# Shaping a helical minibinder against ubiquitin-40S ribosomal protein S31

The target was ubiquitin-40S ribosomal protein S31 from Anaeramoeba flamelloides, or possibly one domain of it. The site lay mainly on helices in the ubiquitin-like region and the C-terminal tail, with some adjoining loops.

Target sequence: MKIYIITERARTITLEVADSTEIMHIKLQIMINEGTPIELQKIVFNEEELEENRTLKSYNIVNESTLYLFRLERQVGEADMTDERKVFETFENL

The binder was an 85-residue helical miniprotein.

Starting sequence: SEEDLKEFKRKEIRLAERLAERVERRLERKGRNKDLVRTVLEIAVEIIEEIKDKEEIKRLLRRFLRAQISILKLFEAREEEEEEQ

Predicted complex (target, then binder):
């Protein structure tokens, strides 16, 4: 089934998913599309913030449903996971 | 040319596949489910097929790498919580 993610920048991301898909999978798909780290993602459906360990089915999300993505603010002093050199070095050591 | 772009996409997709295989092997040694790794790979491939600019493809691959690392770190954090309990 298809779902639509509308971002704060008014872009629409279309995702192909199953109703058994967990919200964590949705957040990872958004990260690849937008680059927003999963810990900074807030996803809302029907005015309810979605929990990462639940499925789309548990929220009654169906084909062609529209979800909203909000970017949370990183707290002062928190490490940013976007260091591309460290990412590259991690893959070199696998 | 379209032929040059198609060859570039094929090479970048094989790189993404190889990196995903490395992450899958690490998760398998830890006994965790690798479905997330495959899902992220499939999405990246679909997006690459639609991109016409090589620099955008390179930027996508960097986001792909970060997503795969996030999966590994999420998996490691959950293991630590389970061991403490």

All structures and binding changes here came from a computational model, and none was measured. Each variant was built on, and compared with, the best design up to that point, called the baseline.

## Helix 3 and its surroundings

The first variant changed binder valine 40 to alanine in helix 2 and arginine 63 to asparagine in helix 3. Neither old residue had assignable contacts, because the model could not place the starting design reliably. Carrying both mutations, the binder was predicted to bind better, and it became the baseline.

Ala40 grazed target Leu28 and Ile32, while Asn63 hydrogen-bonded to the backbone of target Ile32 and rested against Ile32 and Gly35. Shorter side chains may have let the helices approach more closely, though this variant could not apportion the credit.

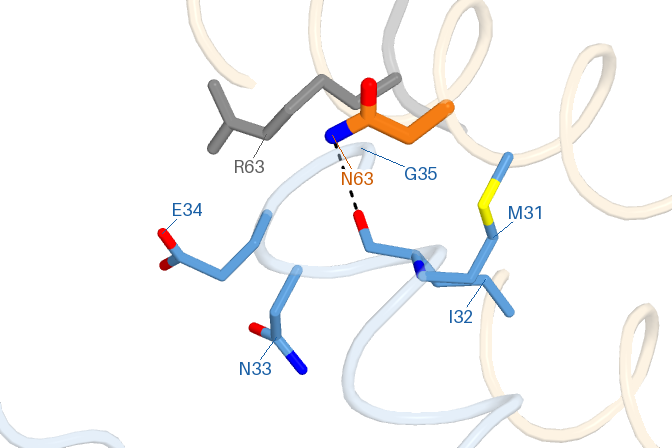
Binder arginine 63 to asparagine beside target Met31 to Gly35, with the old side chain gray, the new one orange and target residues blue. Only one of the repeated predictions is pictured each time, with dashes for its possible hydrogen bonds; the description keeps to bonds found in a majority of the models.

Next, binder isoleucine 69, which lay against target Met81 and Phe91, was changed to valine. In this model, the mutation appeared to leave the binder far better at binding, and it was kept.

Val69 nestled among target Val87, Thr90 and Phe91. Binder Arg66 gained hydrogen bonds to target Thr82 and the Gly35 backbone, and binder Arg22 traded a salt bridge with target Glu92 for contact with Leu94. Binder Leu65 and Ser70 lost their contacts with target Val87 and Glu39, respectively. Removing a single carbon apparently reseated helix 3, letting Arg66 link both regions of the site.

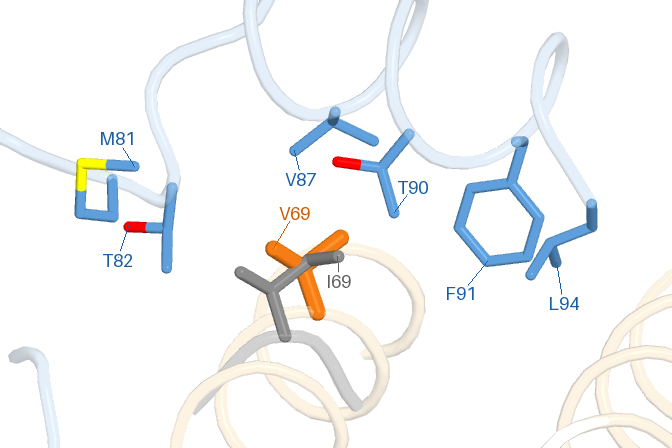
Binder isoleucine 69 to valine, with target Met81, Thr82, Val87, Thr90, Phe91 and Leu94.

Binder asparagine 63 to methionine was then paired with valine 69 to glutamine, replacing the residues that held target Ile32 and the Val87, Thr90 and Phe91 cluster. Predicted binding strength was far lower than for the baseline.

No dependable pose remained. Methionine cannot reproduce asparagine's side-chain hydrogen bond, and glutamine brings a polar amide to a largely nonpolar patch, so either could have been responsible.

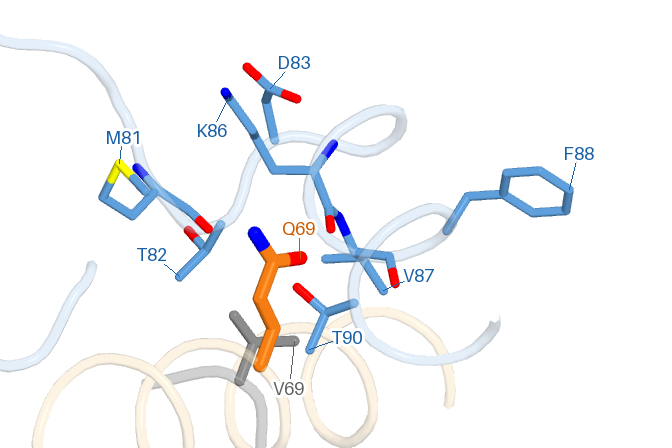
Binder valine 69 to glutamine, overlaid on the earlier design's pose, near target Met81, Thr82, Val87 and Thr90.

Another variant changed binder valine 69 to phenylalanine, in the same spot among target Val87, Thr90 and Phe91. By the model's account, this made the binder bind far worse.

Phe69 touched target Val87 and Phe91 but not Thr90. Binder Arg66 lost both new hydrogen bonds, and the old Leu65 and Ser70 contacts returned. The ring seemed to push helix 3 back toward its arrangement with isoleucine, suggesting that this position needed something small as well as nonpolar.

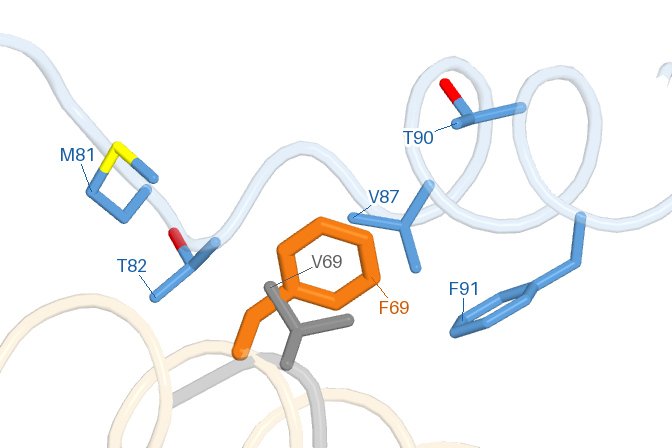
Binder valine 69 to phenylalanine, with target Met81, Thr82, Val87, Thr90 and Phe91.

Binder leucine 60 to glutamine came together with leucine 65 to methionine. The leucines had leaned on target Ile32 and Phe91, respectively. From what the model said, the pair likely diminished binding greatly.

Gln60 only brushed target Ile32 and Asn33. Met65 reached target Val87 as well as Phe91, but binder Arg66 lost its hold on target Met31, Gly35 and Thr82. Either mutation might have shifted the helix, and the extra contacts evidently did not compensate.

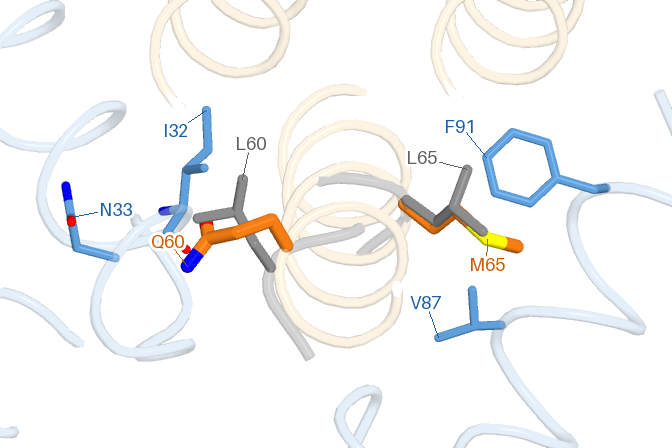
Binder leucine 60 to glutamine and leucine 65 to methionine, with target Ile32, Asn33, Val87 and Phe91.

## The target's C-terminal helix

Binder arginine 62, which formed a salt bridge with target Glu84, was changed to serine. With this mutation, predicted binding went down.

Ser62 made no lasting contact with the target. Being short and uncharged, it presumably could neither reach nor complement the glutamate.

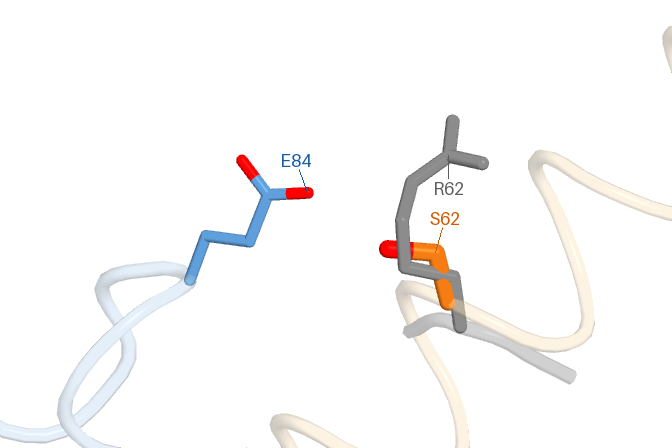
Binder arginine 62 to serine, with target Glu84.

In helix 1, binder valine 23 sat against target Phe91 and was changed to isoleucine. Carrying this mutation, the binder was impaired in predicted binding.

Ile23 still touched target Phe91, while binder Leu74 gained target Met24 and binder Arg66 left target Val87. The added carbon may have nudged the fit, but these contacts did not clearly explain the loss.

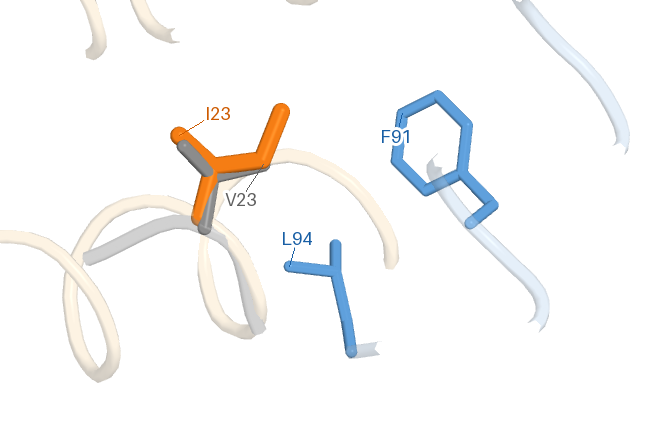
Binder valine 23 to isoleucine, with target Phe91 and Leu94.

## Around target Ile32

Binder leucine 60, resting on target Ile32, was next changed to glutamate. In this model, the mutation appeared to leave the binder far worse at binding.

The complex could no longer be placed with confidence. A carboxylate pays heavily for losing its surrounding water, and a neighboring isoleucine would probably have offered nothing in return.

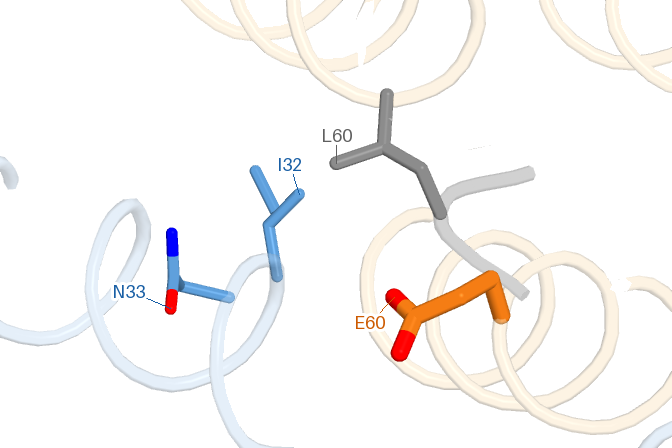
Binder leucine 60 to glutamate, with target Ile32 and Asn33.

Binder asparagine 63 to leucine replaced the residue that both touched target Ile32 and hydrogen-bonded to its backbone. Computed binding strength was far below the baseline's.

Again, no reliable pose emerged. Leucine is close to asparagine in size but has no polar group, which suggested that the hydrogen bond mattered.

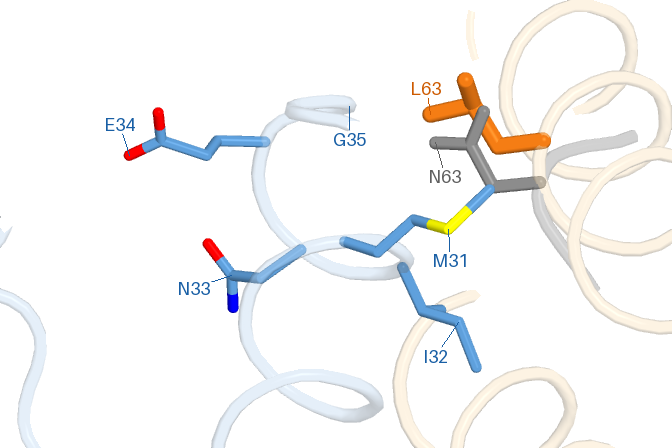
Binder asparagine 63 to leucine, with target Met31 to Gly35.

The next variant combined binder alanine 67 to lysine with glutamine 68 to aspartate. Ala67 had sat against target Met31, and Gln68 had skimmed target Phe91. Together, the mutations were expected to make the binder bind far worse.

The model found no settled arrangement. Both mutations put charges beside nonpolar target residues, and lysine also needed much more room than alanine, but their effects could not be separated.

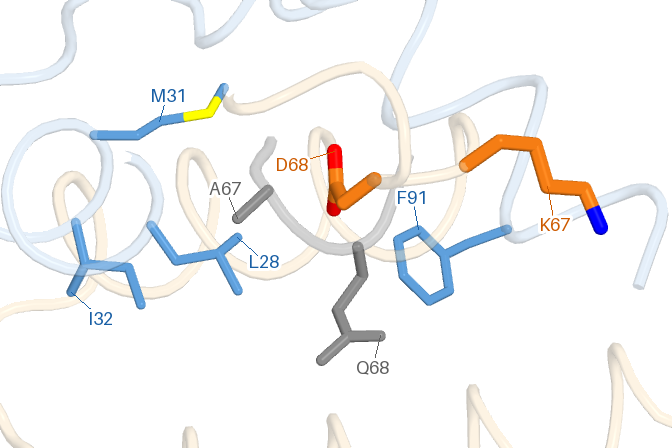
Binder alanine 67 to lysine and glutamine 68 to aspartate, overlaid on the earlier design's pose, with target Leu28, Met31, Ile32 and Phe91.

Binder asparagine 63 to glutamine lengthened the side chain that gripped target Ile32 by one methylene. According to the model, this likely diminished binding greatly.

Gln63 kept the backbone hydrogen bond but no longer lay snugly against target Ile32. Binder Arg59 lost its bond to the target Asn33 backbone, and binder Arg66 lost target Met31 and Gly35. The position thus seemed to need both an amide and a short reach, consistent with the leucine and methionine variants.

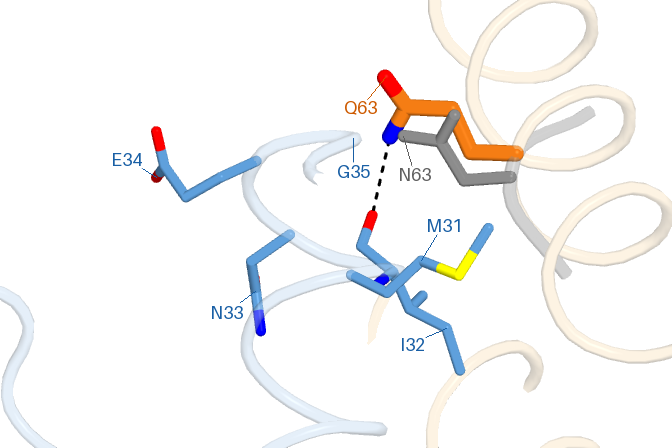
Binder asparagine 63 to glutamine, with target Met31 to Gly35.

Binder leucine 60, still against target Ile32, was then changed to valine. Predicted binding went up, and this variant became the baseline.

Val60 itself made only glancing contact with target Ile32. However, binder Ile47 now met target Ile32 and Asn33, and binder Ala67 also reached Ile32, although binder Arg66 left target Val87. A smaller side chain that stayed nonpolar, unlike glutamine or glutamate, probably let its neighbors close in.

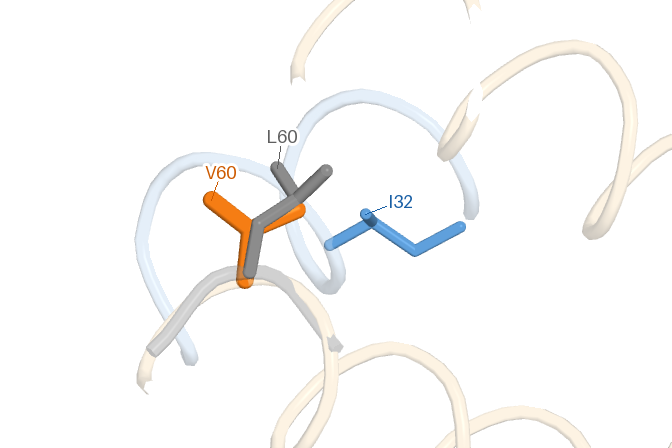
Binder leucine 60 to valine, with target Ile32.

## Across the three binder helices

Binder valine 23 to threonine was paired with phenylalanine 64 to tyrosine. Val23 had pressed on target Phe91, while Phe64 had only grazed target Ile32. Carrying both, the binder was greatly impaired in predicted binding.

Tyr64 remained peripheral, and Thr23 had no persistent target contact. Binder Leu19 and Arg22 lost target Phe91, and binder Arg26 lost target Leu94, despite gains by binder Arg66 at target Glu84 and Val87. Helix 1 seemed to have loosened, plausibly because of threonine's hydroxyl, though the tyrosine could also have contributed.

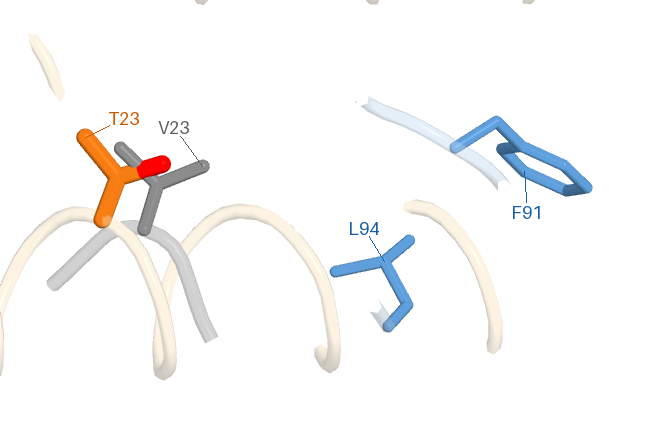
Binder valine 23 to threonine, with target Phe91 and Leu94.

Binder leucine 19 to isoleucine and isoleucine 43 to leucine changed branching without changing size. Leu19 had touched target Phe91, and Ile43 had spanned target His25, Leu28, Gln29 and Ile32. In this model, the pair appeared to leave the binder far worse at binding.

Ile19 retained target Phe91, but Leu43 kept only target Gln29 and Ile32, and binder Arg66 lost target Met31, Gly35 and Thr82. Shape apparently mattered beyond hydrophobicity, although neither mutation was tested alone.

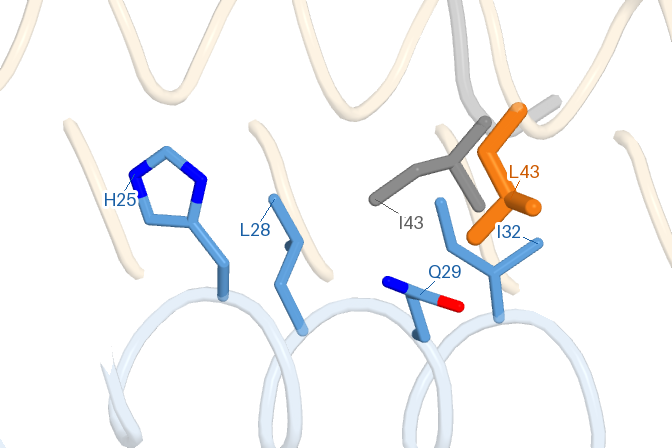
Binder isoleucine 43 to leucine, with target His25, Leu28, Gln29 and Ile32.

Binder alanine 40, in faint contact with target Ile32, was then mutated to valine, its starting identity. Modelled binding strength was lower than for the baseline.

Val40 pressed on target Leu28 and Ile32, and binder Arg66 gained a salt bridge with target Asp80. Yet binder Ile43 lost target Leu28, Ile47 lost target Asn33, and Ala67 lost target Ile32. Valine probably acted as a wedge, improving its own contacts at its neighbors' expense.

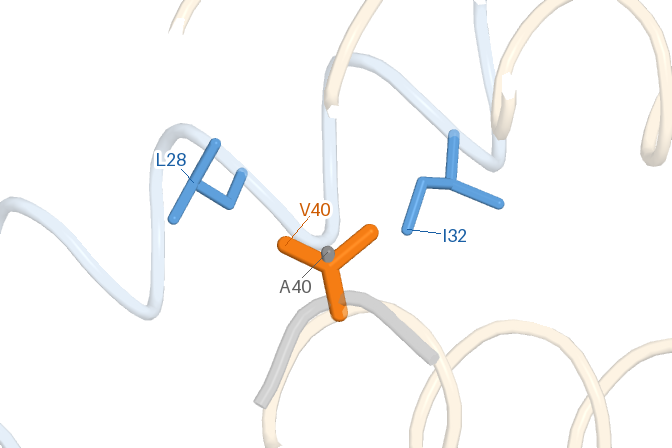
Binder alanine 40 to valine, with target Leu28 and Ile32.

Binder leucine 36 to tyrosine came with threonine 39 to isoleucine. The old residues had rested on target Met24 and His25, respectively. The model predicted that the pair made the binder bind better, and both were carried forward.

Tyr36 kept target Met24, added Leu28 and hydrogen-bonded to Glu22, while Ile39 stayed on target His25. Tyrosine suits the border between nonpolar and charged surface, and isoleucine offers more nonpolar area than threonine, so either or both may have helped.

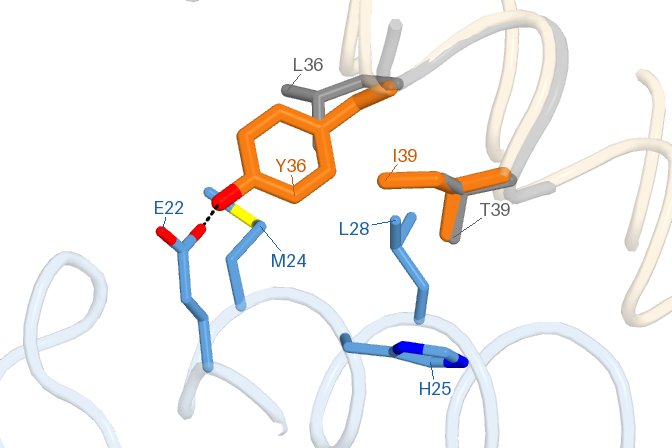
Binder leucine 36 to tyrosine and threonine 39 to isoleucine, with target Glu22, Met24, His25 and Leu28.

Binder leucine 65, lying against target Phe91, was changed to valine. From what the model said, this likely diminished binding.

Val65 still reached target Phe91, but binder Ala67 lost target Ile32 and binder Val69 lost target Thr82. The shorter, beta-branched residue may have seated helix 3 less well.

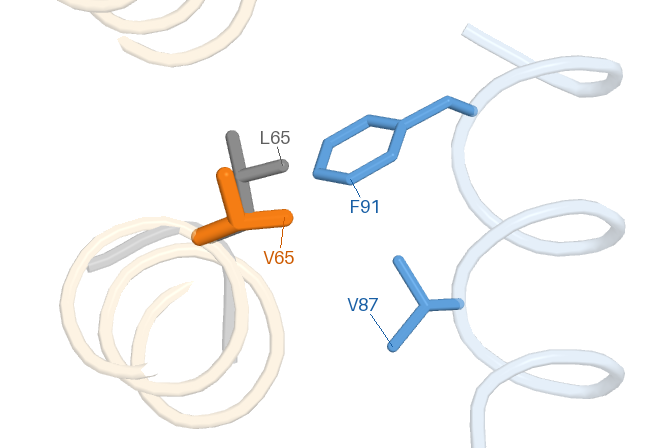
Binder leucine 65 to valine, with target Val87 and Phe91.

## What this target wants from a binder

The best design carried Tyr36, Ile39, Ala40, Val60, Asn63 and Val69 as its mutations. It had a confidently modelled interface and was predicted to bind far better than the start.

Final sequence: SEEDLKEFKRKEIRLAERLAERVERRLERKGRNKDYVRIALEIAVEIIEEIKDKEEIKRVLRNFLRAQVSILKLFEAREEEEEEQ

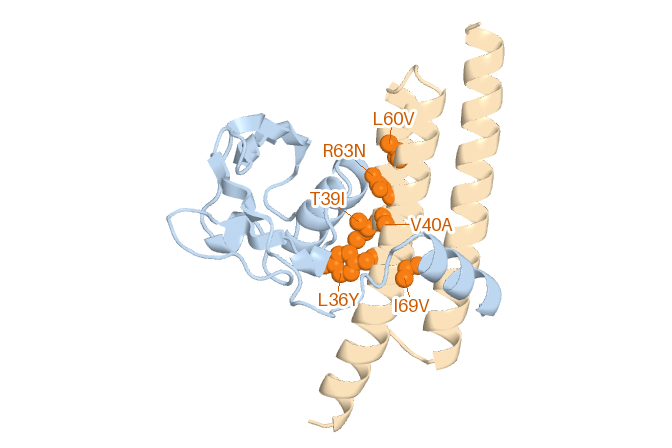
The final complex, with the target pale blue, the binder pale orange and the side chains that differ from the start as orange spheres.

The predictions favored a close fit to two largely nonpolar patches. Around target Leu28 and Ile32, they favored small residues at binder positions 40 and 60, which left room for Ile43, Ile47 and Ala67, with Tyr36 and Ile39 covering the adjacent surface. Around target Phe91, they favored compact valines at binder positions 23 and 69 and leucine at 65, alongside Leu19.

Among polar contacts, the predictions favored binder Asn63 bonding to the target Ile32 backbone, and arginine over serine at binder position 62, beside target Glu84. Binder Arg66 was never mutated, but its bonds to target Gly35 and Thr82 appeared with a large predicted gain and vanished in several large predicted losses.

The predictions disfavored added bulk at binder positions 23, 40 and 69, a longer or nonpolar side chain at 63, and charged or polar substitutions against the nonpolar patches. They favored side chains that let their neighbors reach the target, even at the cost of their own contacts.